# Fitting a Helical Minibinder to Clp

How can a small protein cover a greasy helical surface while accommodating the charged and polar groups around it? This was the problem posed by a site on the CRP-like protein Clp from Pseudomonadota, where isoleucines, leucines and valines lay among glycines, asparagines and charged side chains. The starting design was a three-helix minibinder of 64 residues. All structures and binding effects described here were inferred by computation, not observed in experiments.

Target sequence: MHALHMLAGATLATIAAAAASARIEQLPRDARIFAQGSLARRACAVVTGSVRIVQTGCDGGQIICCFAARGESFGIAAMFNDARHSGDAIAVQPCTIASWSKAQLLDLIEASPRIAINLIGSVGHCLVESHNRVRELATQRCEQRIAHTLLRLAGQAGRDAAGHRAITIPLRRRDVAETAGTTLHTASRALAAWEKCGLLATCEQQLLIHDMPALVRIAHGDAA

Starting binder: HETLEEFIEKIIDLIHYGPDHYSDPEEFKEELFELVEEYRKDNGKSLREVIREVLENLFKYFFN

## Mutant 1: F62M

The predicted affinity of the F62M mutant came out about even with that of the starting design, which remained the running best. Near the end of binder helix 3, F62 had rested against target L127, V128 and H131. Methionine kept the L127 contact and formed a backbone hydrogen bond to H131, suggesting that an aromatic ring was dispensable here.

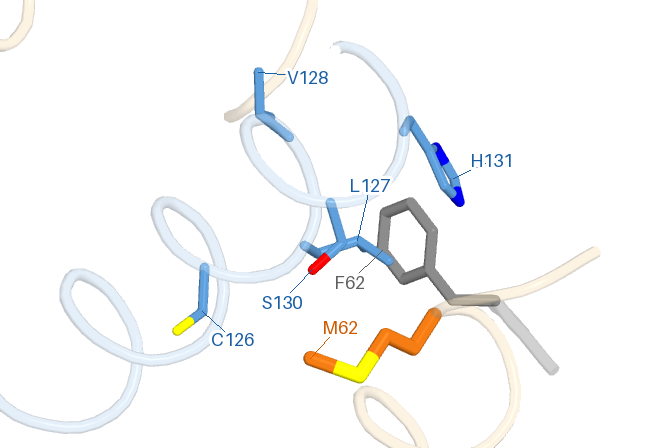
F62M is shown near target L127, V128 and H131, with the old side chain gray, the new one orange and target residues blue. The close-ups each come from a single predicted structure, whose polar contacts are dashed; a bond that most other predictions lack is treated as absent in the text.

## Mutant 2: Y22E

Given Y22E, the binder was expected to bind much as before, and the swap was not kept. The loop tyrosine had made no lasting target contact, whereas glutamate touched and hydrogen-bonded to target H125. Binder H16 and F62 both lost contact with target V128, which may have offset the gain.

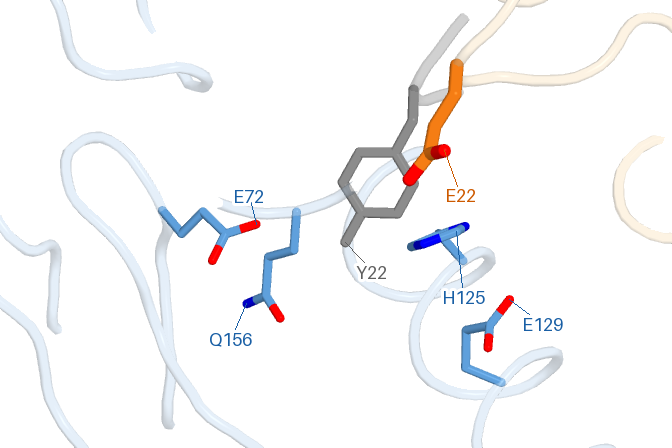
Y22E is shown with target E72, H125, E129 and Q156.

## Mutant 3: F63N

As a result of F63N, predicted affinity was gained, and this mutant became the running best. In the binder's tail, F63 had leaned on target L127, while asparagine found no steady partner. Elsewhere, binder H21 and Y22 picked up contacts with target G121 and H125, respectively. These may have helped, since the local change alone did not explain the improvement.

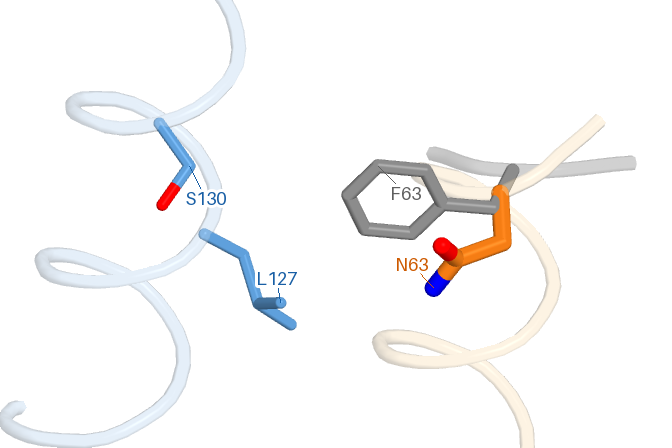
F63N is shown beside target L127 and S130.

## Mutant 4: K29L

Modelled engagement of the target by the K29L mutant waned, so lysine stayed. From binder helix 2, K29 had lain against target I117 and N118 and hydrogen-bonded to the latter. Leucine, whose side chain cannot donate such a bond, retained only I117. Binder I15 and H21 also lost contacts, and a new salt bridge from binder E26 to target R114 apparently did not compensate.

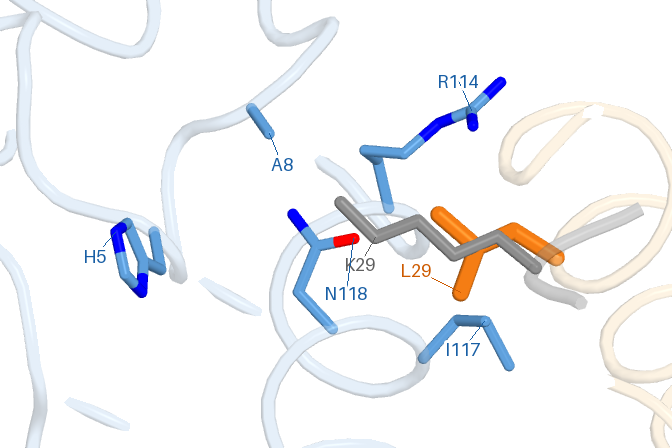
K29L is shown near target R114, I117 and N118.

## Mutant 5: K29A

In this model, K29A left the binder worse at binding the target, and it was set aside. Alanine only grazed target A8, R114, I117 and N118. A methyl group was probably too short to replace lysine's packing, and it offered N118 no hydrogen bond.

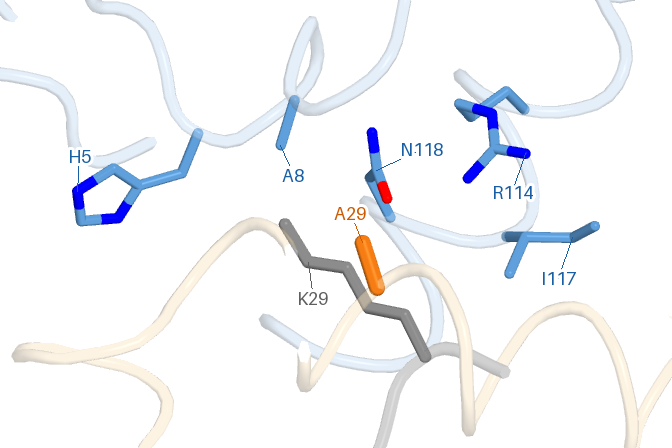
K29A is shown with target A8, R114, I117 and N118.

## Mutant 6: I15T and Y22N

With I15T and Y22N included, the binder was predicted to underperform the running best by a wide margin. I15, in binder helix 1, had covered target G124 and V128. By this stage, Y22 had also hydrogen-bonded to target E72 and touched H125 and Q156. The mutant could not be placed reliably on the target and was discarded. Lost hydrophobic surface was a plausible cause, but neither swap could be singled out.

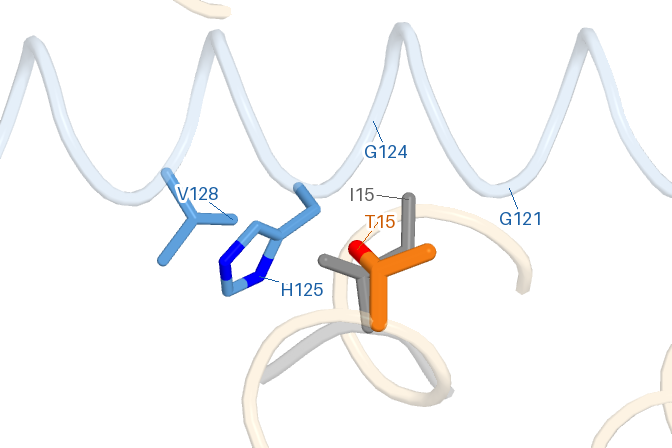
I15T is shown opposite target G121, G124, H125 and V128.

## Mutant 7: F59I

Set against the running best, the computed affinity of the F59I mutant came out behind, and the mutant was dropped. In binder helix 3, phenylalanine had reached target A77 and N81, whereas the smaller isoleucine reached only A77. Binder I15 and H21 lost contacts too, so the cost may not have been purely local.

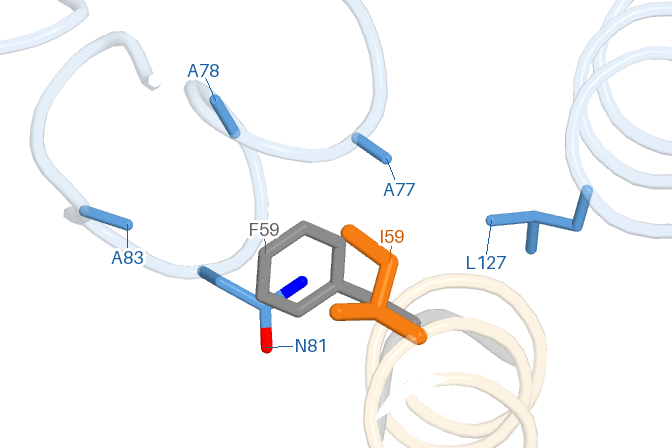
F59I is shown near target A77, N81 and L127.

## Mutant 8: L47M

Given L47M, the binder was expected to bind better, and the swap joined F63N in the running best. Both side chains, early in binder helix 3, nestled against target I109, P113 and A116. Flexible, unbranched methionine may have fitted this nonpolar patch more comfortably. The contacts themselves did not explain the gain, particularly as binder I15 and H21 lost some of theirs.

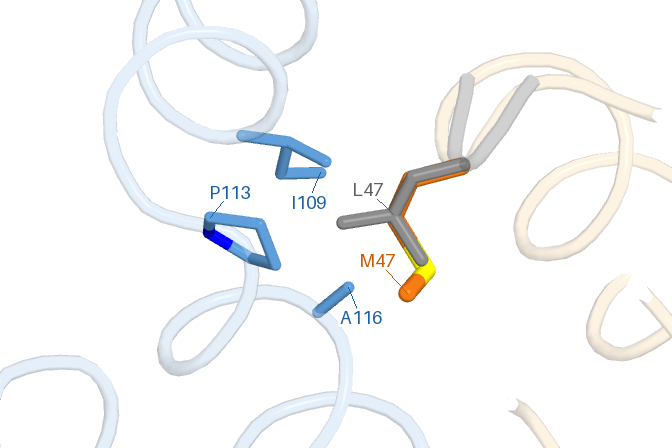
L47M is shown against target I109, P113 and A116.

## Mutant 9: I15K and K29E

As a result of I15K and K29E, a great deal of predicted affinity was lost, and neither was kept. Binder I15 had sat on target G124, and K29 had hydrogen-bonded to target N118. No dependable bound arrangement emerged for the mutant. One swap put a charge into a nonpolar contact and the other reversed a charge, so either or both could have been responsible.

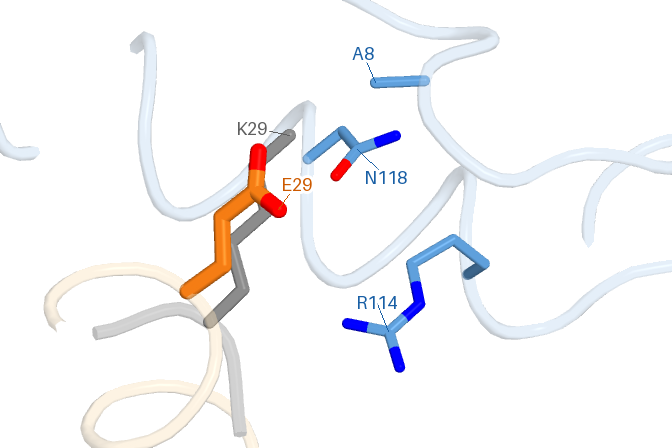
K29E is shown with target A8, R114 and N118.

## Mutant 10: K29L

When K29L was retried on the binder carrying M47, modelled engagement persisted essentially unchanged, and the running best stood. Leucine gave up the hydrogen bond to target N118 and merely brushed I117, N118 and G121. In this background, lysine had already lacked the packing it had before mutant 4, which perhaps left less to lose.

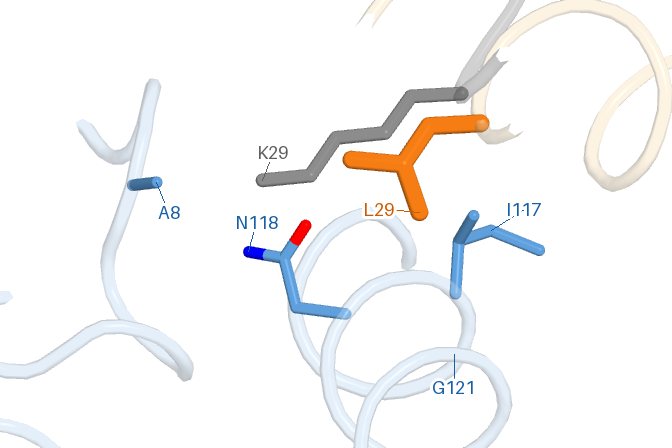
K29L is shown near target A8, I117, N118 and G121.

## Mutant 11: R48F and V54G

In this model, R48F and V54G, both in binder helix 3, left the binder far worse at binding, and the pair was rejected. R48 had formed a salt bridge with target D107, hydrogen-bonded to the backbone of L106, and lain along L106 and E110. Phenylalanine kept only the L106 packing. Glycine gave up valine's contact with target I120, and the binder shifted on the target. Lost charge pairing, lost packing and glycine's tendency to loosen helices could all have contributed.

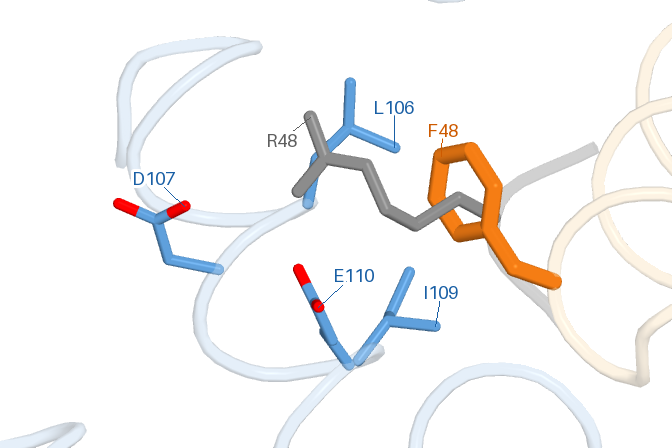
R48F is shown beside target L106, D107, I109 and E110.

## Mutant 12: L32E

With L32E included, the binder was predicted to fall far short of the running best, so leucine stayed. From binder helix 2, L32 had pressed against target I117 and I120, whereas the mutant had no trustworthy placement. Burying a carboxylate against two isoleucines would strip it of water without supplying a polar partner, a likely reason for the loss.

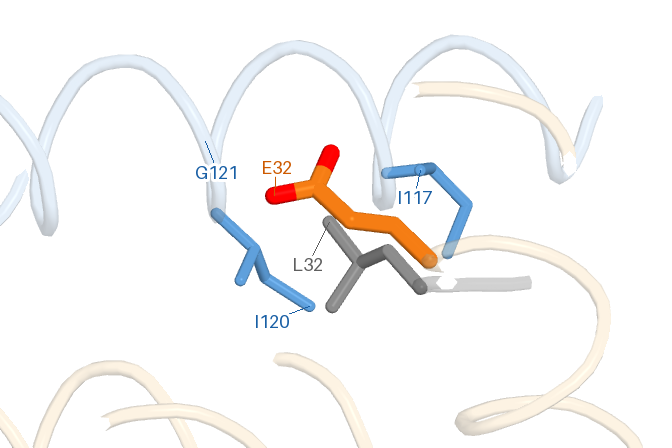
L32E is shown facing target I117, I120 and G121.

## Mutant 13: I51A

The predicted affinity of the I51A mutant came out ahead, making it the new running best. In binder helix 3, isoleucine had contacted target I109, A116 and I120. Alanine touched only I109, but the neighbouring binder R52 now reached target L106. The smaller side chain, which also favors helices, may have relieved crowding and let the helix settle more closely.

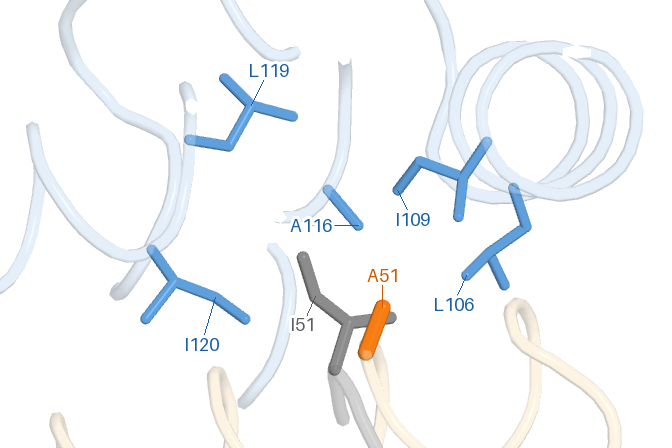
I51A is shown among target L106, I109, A116 and I120.

## Mutant 14: L55T and K60R

Given L55T and K60R in helix 3, the binder was expected to bind far worse, and both swaps were dropped. L55 had fitted among target F80, I120 and V123, while K60 had scarcely reached target N81. The mutant's position on the target was uncertain. Placing a small polar threonine in that greasy cluster seemed the likelier cause, although the swaps were not tested separately.

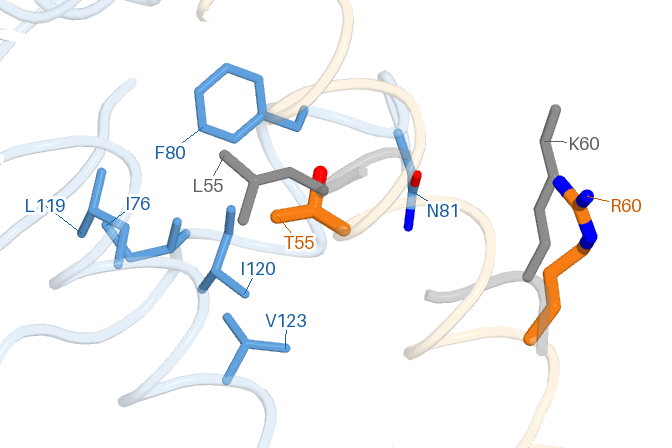
L55T and K60R are shown with target F80, N81, I120 and V123.

## Mutant 15: E56Q

As a result of E56Q, predicted affinity was neither appreciably gained nor lost, and glutamate stayed. In binder helix 3, E56 had touched target F80 and made a backbone hydrogen bond to N81. Glutamine kept both, adding packing against N81 and a hydrogen bond to the F80 backbone, while binder R48 lost contact with target E110. The extra bond may simply have replaced one to water.

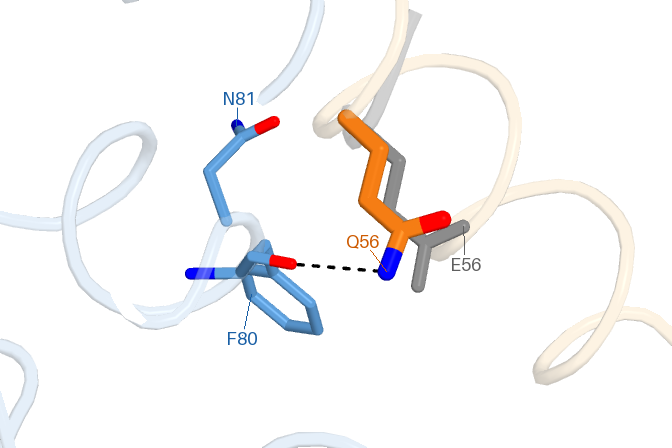
E56Q is shown beside target F80 and N81.

## Mutant 16: L32Y

Modelled engagement by the L32Y mutant waned sharply, and the swap was discarded. Tyrosine retained leucine's contacts with target I117 and I120 and added G121, while binder E30 gained a salt bridge with target R114. These additions did not explain the decline. Together with L32E, the result suggested a snug, nonpolar space ill suited to extra bulk or polarity.

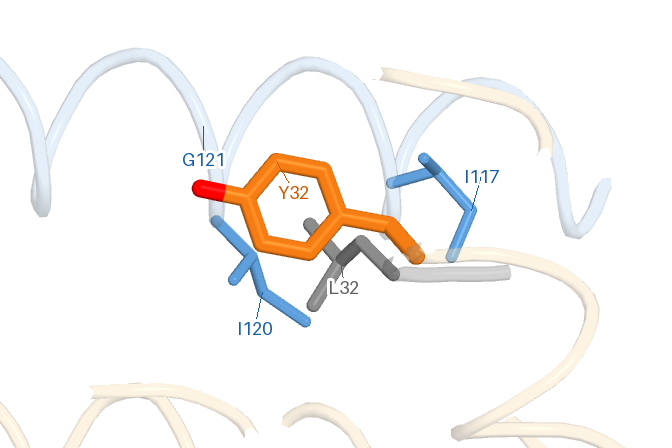
L32Y is shown facing target I117, I120 and G121.

## Mutant 17: I15L and F59I

In this model, I15L and F59I together left the binder better at binding, and both entered the running best. Leucine preserved the contact with target G124, while I59 kept target A77 and exchanged N81 for L127. Binder F28 and L58 gained contacts with target H125 and L127, respectively, perhaps improving the fit along that helix. F59I alone had been unfavorable earlier, but the background had since changed, so the gain could not be assigned to I15L.

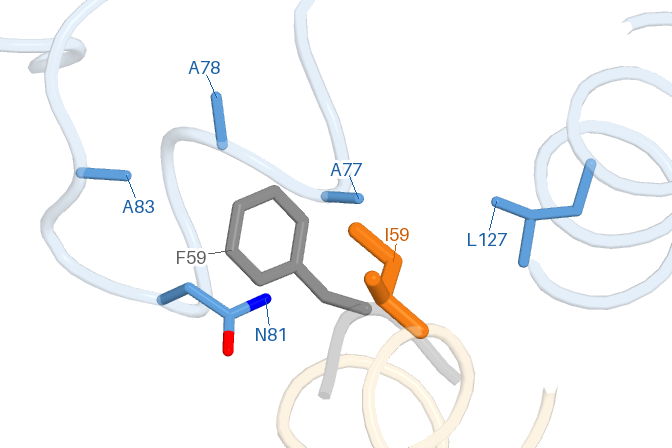
F59I is shown with target A77, N81 and L127.

## The final design

The overall best design carried I15L, L47M, I51A, F59I and F63N. It was predicted to bind far better than the starting design, and its interface was modelled with confidence.

Final binder: HETLEEFIEKIIDLLHYGPDHYSDPEEFKEELFELVEEYRKDNGKSMREVAREVLENLIKYFNN

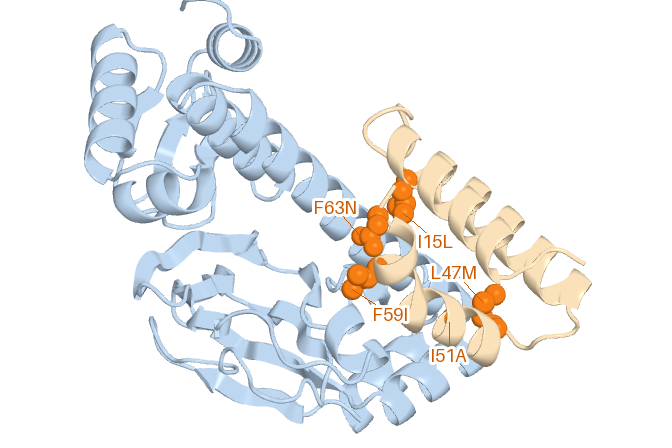
The final complex is shown with the target pale blue, the binder pale orange and the side chains that differ from the start as orange spheres.

## What this target wanted from a binder

The predictions favored a nonpolar core over the target helix running from A116 to V128. Binder L32, F33 and V36 covered target I117, while binder L32, V54 and L55 surrounded target I120. Fit appeared to matter more than size, with methionine preferred at binder position 47 and alanine at 51. Leucine at 15 and isoleucine at 59 were favored as a pair. Position 62 accepted phenylalanine or methionine, and position 63 did better with asparagine than phenylalanine.

At the rim, the favored design paired binder R48 with target D107, binder E26 with target R114, and binder K29 with target N118, although the value of K29 depended on the background.

The clearest swaps to avoid were glutamate or tyrosine at binder position 32. The predictions also argued against polar residues at 15 and 55, and against replacing R48 and V54 together, though that evidence came only from double mutants.